Mutating a helical minibinder against a Paramecium transmembrane protein

The starting design was a 65-residue minibinder that laid two helices against a largely helical site on a Paramecium transmembrane protein. Both the structures and the changes in binding described here came from computation, not from experiment.

Target sequence (possibly one domain of the protein): MNNPFQNPIGNPNDPNNQLLLMSLAQVDSQNMFFFLMQNPDFVEKQDESLFKKTAIGFVRNTLGIFVLGTVLNLQMKRIPKFLNWPIYVKIPLRIPVFFSPFFLFQQSLTNQLDNLTQMHHKYYTRILRVKKTGDLRYFDPQGILQKQFEQKMKELMK

Starting binder sequence: SISLAEAFPEFVPAFHRYMLELLQIRVRMREAGDDEEELEELDEEEEEVLGEMYASFFKIFLRLN

This is the structural model for those sequences.
Amino acid sequence: MNNPFQNPIGNPNDPNNQLLLMSLAQVDSQNMFFFLMQNPDFVEKQDESLFKKTAIGFVRNTLGIFVLGTVLNLQMKRIPKFLNWPIYVKIPLRIPVFFSPFFLFQQSLTNQLDNLTQMHHKYYTRILRVKKTGDLRYFDPQGILQKQFEQKMKELMK
Amino acid sequence: SISLAEAFPEFVPAFHRYMLELLQIRVRMREAGDDEEELEELDEEEEEVLGEMYASFFKIFLRLN
Repeated sequence: MNNPFQNPIGNPNDPNNQLLLMSLAQVDSQNMFFFLMQNPDFVEKQDESLFKKTAIGFVRNTLGIFVLGTVLNLQMKRIPKFLNWPIYVKIPLRIPVFFSPFFLFQQSLTNQLDNLTQMHHKYYTRILRVKKTGDLRYFDPQGILQKQFEQKMKELMK
Repeated sequence: SISLAEAFPEFVPAFHRYMLELLQIRVRMREAGDDEEELEELDEEEEEVLGEMYASFFKIFLRLN
């Protein structure tokens, strides 16, 4: 199967370029990450590494919030006579204890969302320019994907 | 009241769903550019999603044994 970066990008007579243009026409803002996940050859290695690190961080934060929230909630049940405390003490005490795991992980979750949003902007902007112009060079504006393909082929030929 | 084994399978998918909703809001915020009216609406939507997420998880933790 031919790789669309095997030939000069922007050659309108190349059948692989025509197939890629047709595939990109079906990509919208909501399915953009799904397209990239199914087509890893169209993702820069730096961005793939960042995505993996973000996913690992997300799993860690999810487990951290759940474990810490569980531990804190169960430890409140061990406070002597807690159930007999007045409502005006119990409710104000439970609120900070409950929200503290989210507060502790909030900056990390925000950074993860920011990273994913920047990746979406980077690739979706390129896709929109390719759709508007029909010129696949806008999908690889710095030639990074072309270099990655050339290195992959060099390694396979060894 | 629920056990840890029941709470974990409820918590993880719910958290993942809310994080995807927040991501979509962030994408729309970037697409809105300098449109202050749309950005204000998206800020309110983000706060609403966060409030729903916290309320959902509060209910899960309250039900733990």

The binder's first helix ran across the site. Its Leu4, Ala7, Phe8 and Phe11 gathered around target Phe66, its Met19, Leu22 and Leu23 lay along target Leu109, Leu113 and Leu116, and its Arg26 formed a salt bridge with target Asp114. The second helix brought aromatic side chains to target Phe98 and Phe102, and the tail hydrogen-bonded through its backbone to target Lys77. Each mutant was made from the best design so far, called the baseline, and compared with it. All mutations were in the binder.

1. Met19Tyr, midway along the first helix, left predicted binding about the same. Tyrosine lay against target Phe58, Leu109 and Leu113 just as methionine had, although binder Phe11 lost touch with target Thr62. This hydrophobic patch apparently had room for a ring but offered no reward for one, and Met19 stayed.

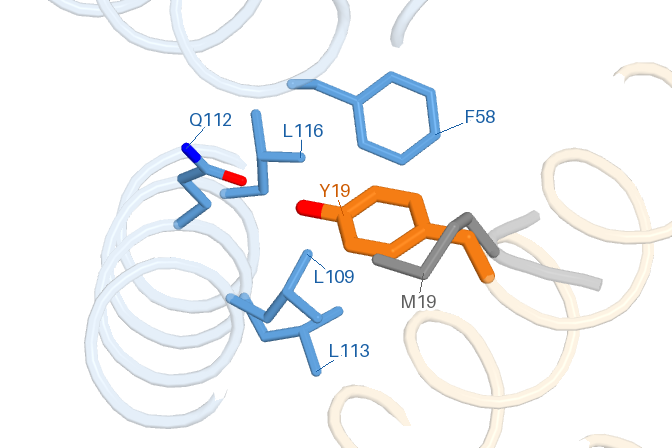
Met19Tyr beside target Phe58, Leu109 and Leu113, with the old side chain in gray, the new one in orange and target residues in blue. Dashes in these pictures mark polar contacts in a single prediction; the text counts only contacts that most of the models share.

2. Ala7Val, early in the first helix, underperformed in silico. Alanine had rested against target Phe66, whereas the mutant could not be placed reliably, so its contacts were unknown. Valine is bulkier and less comfortable in a helix, and either property might have mattered.

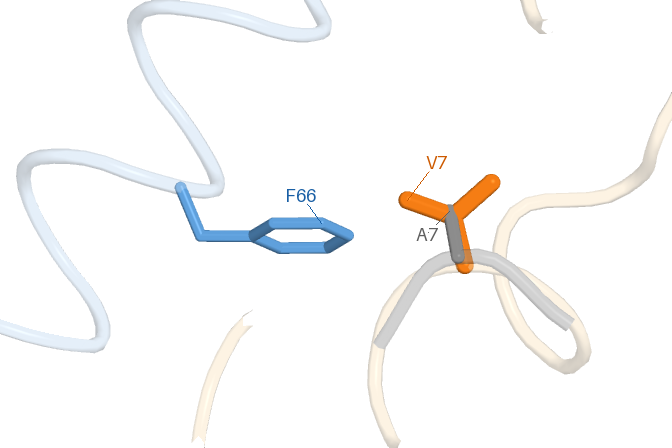
Ala7Val laid onto the earlier design's pose, next to target Phe66.

3. Leu64Gln, in the tail, weakened predicted binding. Leucine had leaned on target Thr70 while its backbone hydrogen-bonded to target Lys77. No dependable pose emerged for the mutant, but a polar amide would plausibly cover the threonine's methyl group less well than a hydrocarbon side chain.

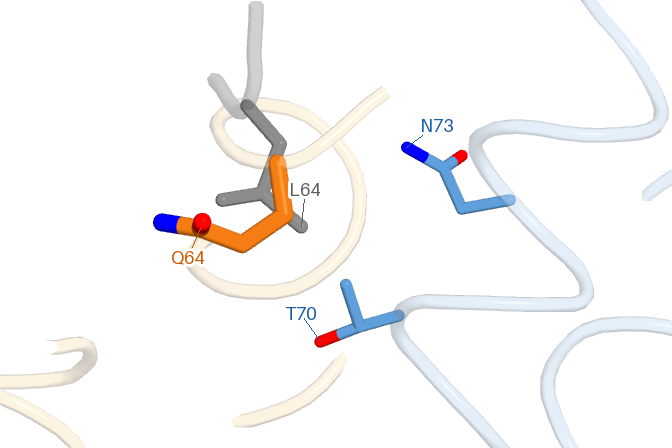
Leu64Gln overlaid on the earlier design's pose, near target Thr70 and Asn73.

4. Asn65Gln, at the last residue, made no real difference in silico. Both versions hydrogen-bonded to target Lys77 through the backbone, which probably explains why a longer side chain mattered so little. Asn65 was retained.

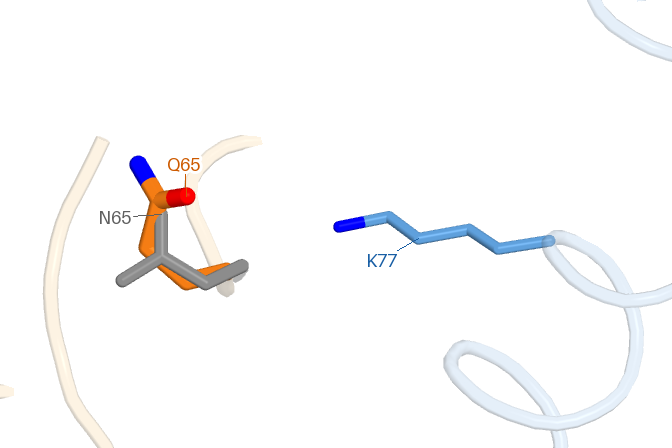
Asn65Gln with target Lys77.

5. With Gln24Ser in the first helix, predicted binding was essentially unchanged. Glutamine had only grazed target Gln30, and the shorter serine made no consistent contact. The position seemed peripheral, and the baseline kept its glutamine.

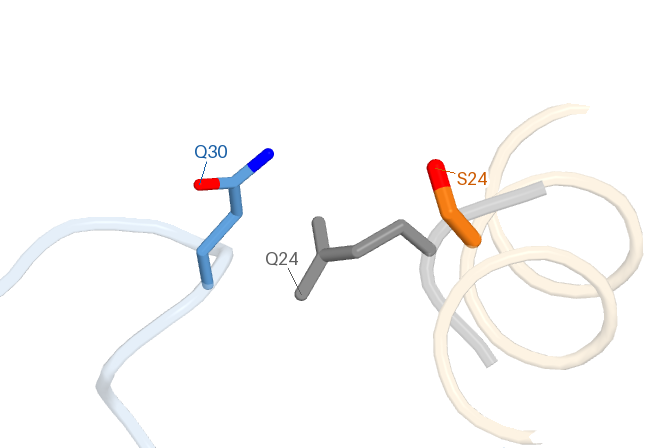
Gln24Ser near target Gln30.

6. Phe61Leu and Leu62Thr, made together at the end of the second helix, gave weaker predicted binding. Phe61 had nestled among target Phe66, Gly69 and Phe98, with a backbone hydrogen bond to target Asn73, while Leu62 had just brushed target Arg94. The mutant's placement was uncertain. Losing a broad ring over the space left by a glycine looked the likelier cause, but neither mutation was tested alone.

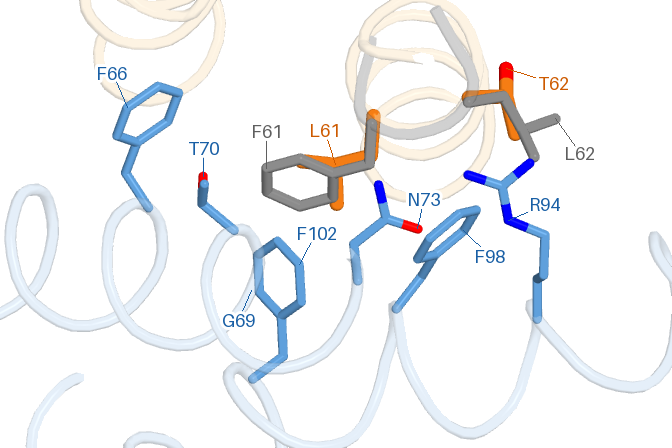
Phe61Leu and Leu62Thr, with target Phe66, Gly69, Asn73, Arg94 and Phe98.

7. Ala7Gln, back in the first helix, also underperformed in silico. As with valine, there was no trustworthy pose to compare with alanine's contact on target Phe66. Glutamine suits helices well, so size was the simpler explanation for both results: the space beside that ring may only fit a small side chain.

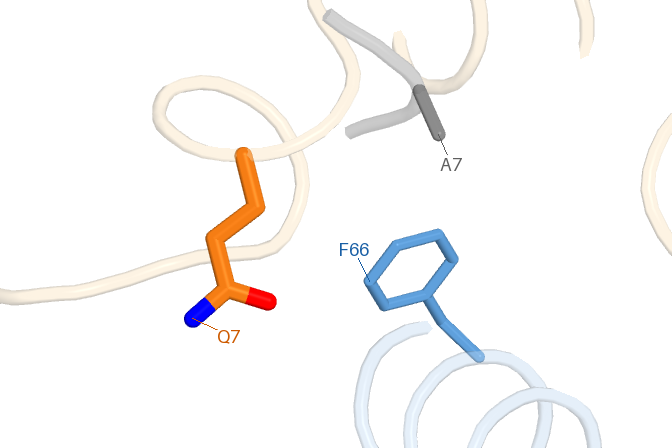
Ala7Gln superimposed on the earlier design's pose, beside target Phe66.

8. Phe57His, in the second helix, made predicted binding much stronger. Histidine met target Phe102 as phenylalanine had, and the contact changes appeared on the first helix instead. Binder Phe15 traded target Phe58 and Ile65 for Asn61, binder Met19 traded target Leu109 for Gln112, and binder Leu23 reached target Thr117. A smaller, more polar ring may have let the binder settle differently, though the contacts did not clearly account for so large a gain. This mutant became the baseline.

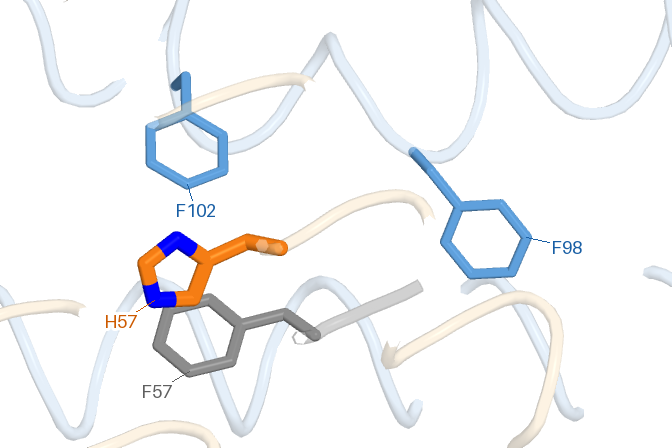
Phe57His with target Phe98 and Phe102.

9. Leu50Phe in the second helix, paired with Leu64Ile in the tail, outperformed the baseline in silico. Leu50 had made no lasting contact, but phenylalanine reached target Leu109. Ile64 kept leucine's hydrophobic contact with target Thr70 and restored a backbone hydrogen bond to target Lys77 that the baseline had lacked. Binder Tyr54 also gained a hydrogen bond to target Gln106, while binder Phe58 and Phe61 gave up some contacts around target Phe98 and Phe99. Either mutation could have supplied the benefit, and both were carried forward.

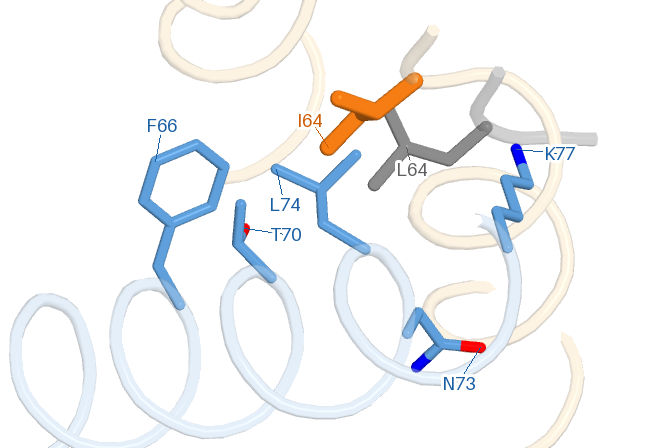
Leu64Ile among target Phe66, Thr70, Asn73 and Lys77.

10. Predicted binding was far weaker with Phe8Pro and His16Val, both in the first helix. Phe8 had covered target Leu63 and Phe66, and His16 had by then come to rest on target Phe34. Proline held no steady contact and valine merely skimmed target Val59. The whole pose moved, pulling binder Leu4 off target Phe66 and Thr70. Proline tends to disrupt helices, but this pair could not show how the blame was shared.

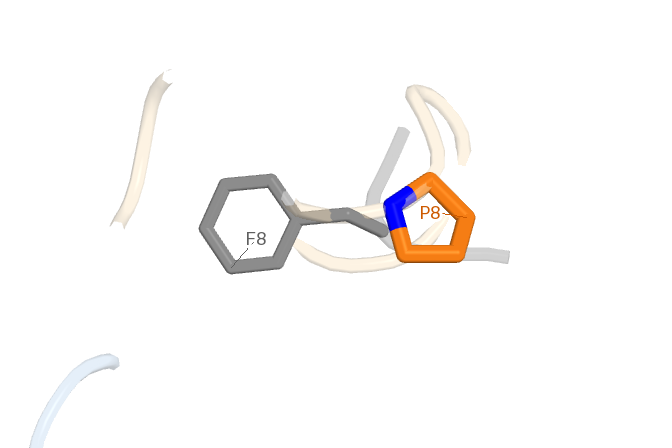
Phe8Pro, with the old binder laid onto the new pose and no target residue close enough to draw.

11. Leu23Ile, later in the first helix, underperformed badly in silico. Leucine had spanned target Leu116, Thr117 and His120, whereas isoleucine kept Leu116 and turned toward target Phe33 and Leu113. Binder Phe15, Met19 and Phe50 lost contacts as well, although others formed. The two side chains are the same size, so branching next to the backbone probably gave the wrong shape for this surface.

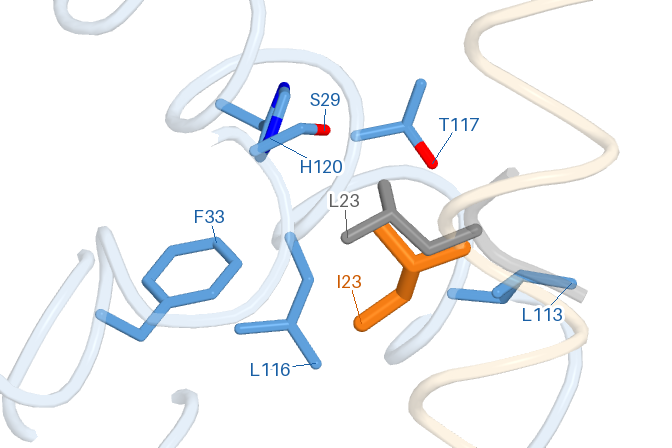
Leu23Ile with target Phe33, Leu113, Leu116, Thr117 and His120.

12. Phe8Leu, early in the first helix, performed on a par with the baseline in silico. Leucine let go of target Leu63 but stayed against target Phe66. An aromatic ring therefore seemed optional here, given a hydrophobic, helix-friendly replacement. Phe8 remained.

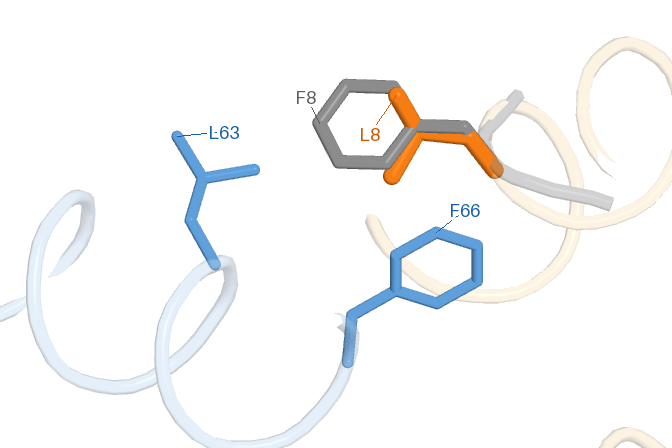
Phe8Leu beside target Leu63 and Phe66.

13. Phe15Thr in the first helix and Ala55Glu in the second together left predicted binding about level. Phe15 had touched target Asn61, Thr62 and Leu109, while threonine touched target Phe58, Val59 and Thr62. Position 55 stayed clear of the target in both forms. Unless the two effects cancelled, a large hydrophobic residue was unnecessary at position 15. Neither mutation was adopted.

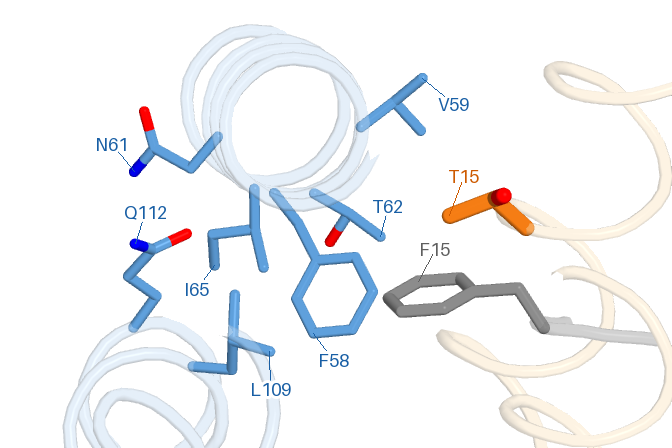
Phe15Thr with target Phe58, Val59, Asn61, Thr62 and Leu109.

14. Leu22Val, in the first helix, sharply weakened predicted binding. Valine still touched target Leu113, as leucine had, but binder Met19 lost target Phe58, binder Arg26 slipped off target Thr117, and binder Phe50 left target Leu109. New contacts elsewhere evidently did not compensate. The shorter, beta-branched side chain may have supported this stretch of helix poorly, echoing Leu23Ile.

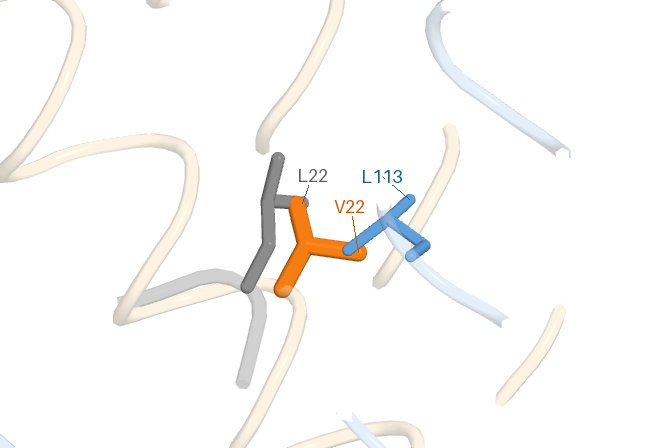
Leu22Val against target Leu113.

15. Combining Phe11Thr in the first helix with Tyr54Asn in the second gave far weaker predicted binding. Phe11 had bridged target Thr62, Ile65 and Phe66, and threonine kept only Phe66. Tyr54 had lain against target Phe99 and Phe102 and hydrogen-bonded to target Gln106, and asparagine kept only Phe102. Both small polar residues presumably lacked the reach and surface of the rings, though their separate costs were unknown.

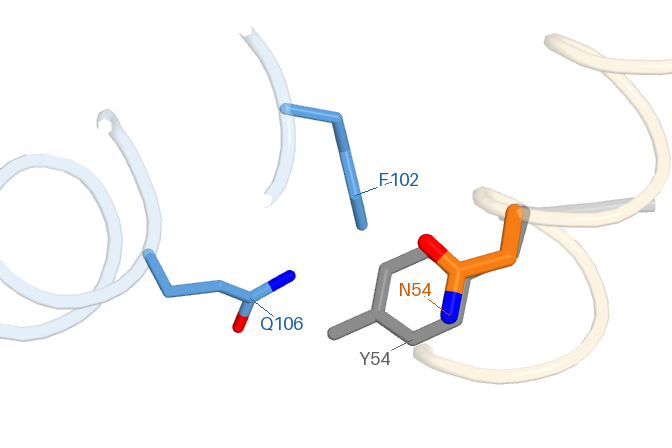
Tyr54Asn near target Phe102 and Gln106, with the old binder laid onto the new pose.

16. His16Leu, in the middle of the first helix, underperformed by a wide margin in silico. Histidine's contact with target Phe34 gave way to a glancing one with target Ala55. The pose shifted, and binder Ala7 and Phe8 came away from target Phe66. Both mutants with an aliphatic residue here had moved, suggesting that histidine's flat, polar ring helped position the helix. It also meant that proline need not have been the sole problem in mutant 10.

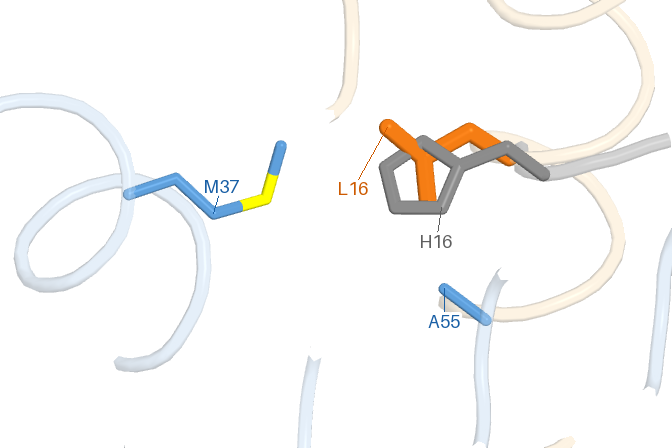
His16Leu near target Met37 and Ala55, with the old binder laid onto the new pose.

17. Phe15His, in the first helix, strengthened predicted binding. Of phenylalanine's partners, target Asn61, Thr62 and Leu109, histidine kept only Thr62, so added contact at this position did not explain the gain. A more polar ring may have suited the neighboring asparagine and threonine, although Phe15Thr, made alongside Ala55Glu, had shown no benefit from polarity. The mutation was kept.

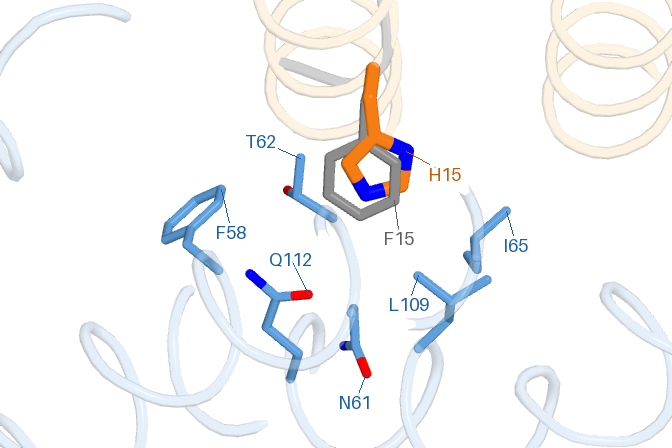
Phe15His with target Asn61, Thr62 and Leu109.

Mutant 17 was the best design overall. It carried Phe15His, Leu50Phe, Phe57His and Leu64Ile, had a confidently modelled interface, and far outperformed the starting design in silico.

Final binder sequence: SISLAEAFPEFVPAHHRYMLELLQIRVRMREAGDDEEELEELDEEEEEVFGEMYASHFKIFLRIN

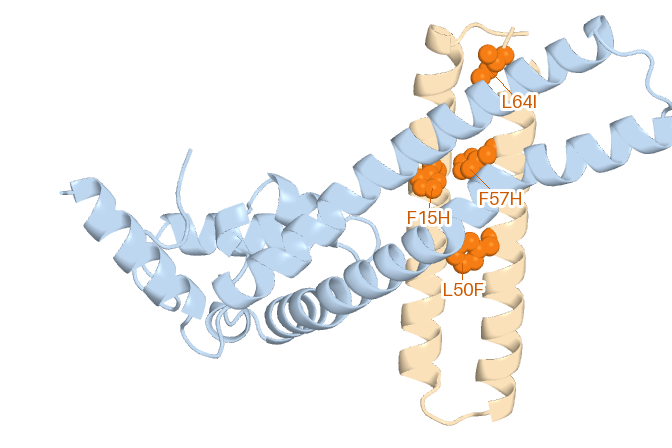
The final complex, with the target in pale blue, the binder in pale orange and the side chains that differ from the start as orange spheres.

For this target, the predictions favor hydrophobic cover around its Phe66: binder Leu4, a small Ala7, phenylalanine or leucine at position 8, and the rings of Phe11 and Phe61, though those last two were only changed in pairs. Along target Leu109 to His120, they favor methionine or tyrosine at binder position 19 and leucines at 22 and 23, with the untested Arg26 supplying a salt bridge to target Asp114.

Histidine was preferred over phenylalanine at binder position 15, beside target Thr62, and at 57, beside target Phe102. His16, which hydrogen-bonded to target Thr62 in the final model, looked worth preserving, as did Tyr54 with its bond to target Gln106. Binder Phe50, on target Leu109, and Ile64, on target Thr70, were favored as a pair. The predictions argue against enlarging Ala7, making position 16 aliphatic, putting beta-branched residues at 22 or 23, or making position 64 polar.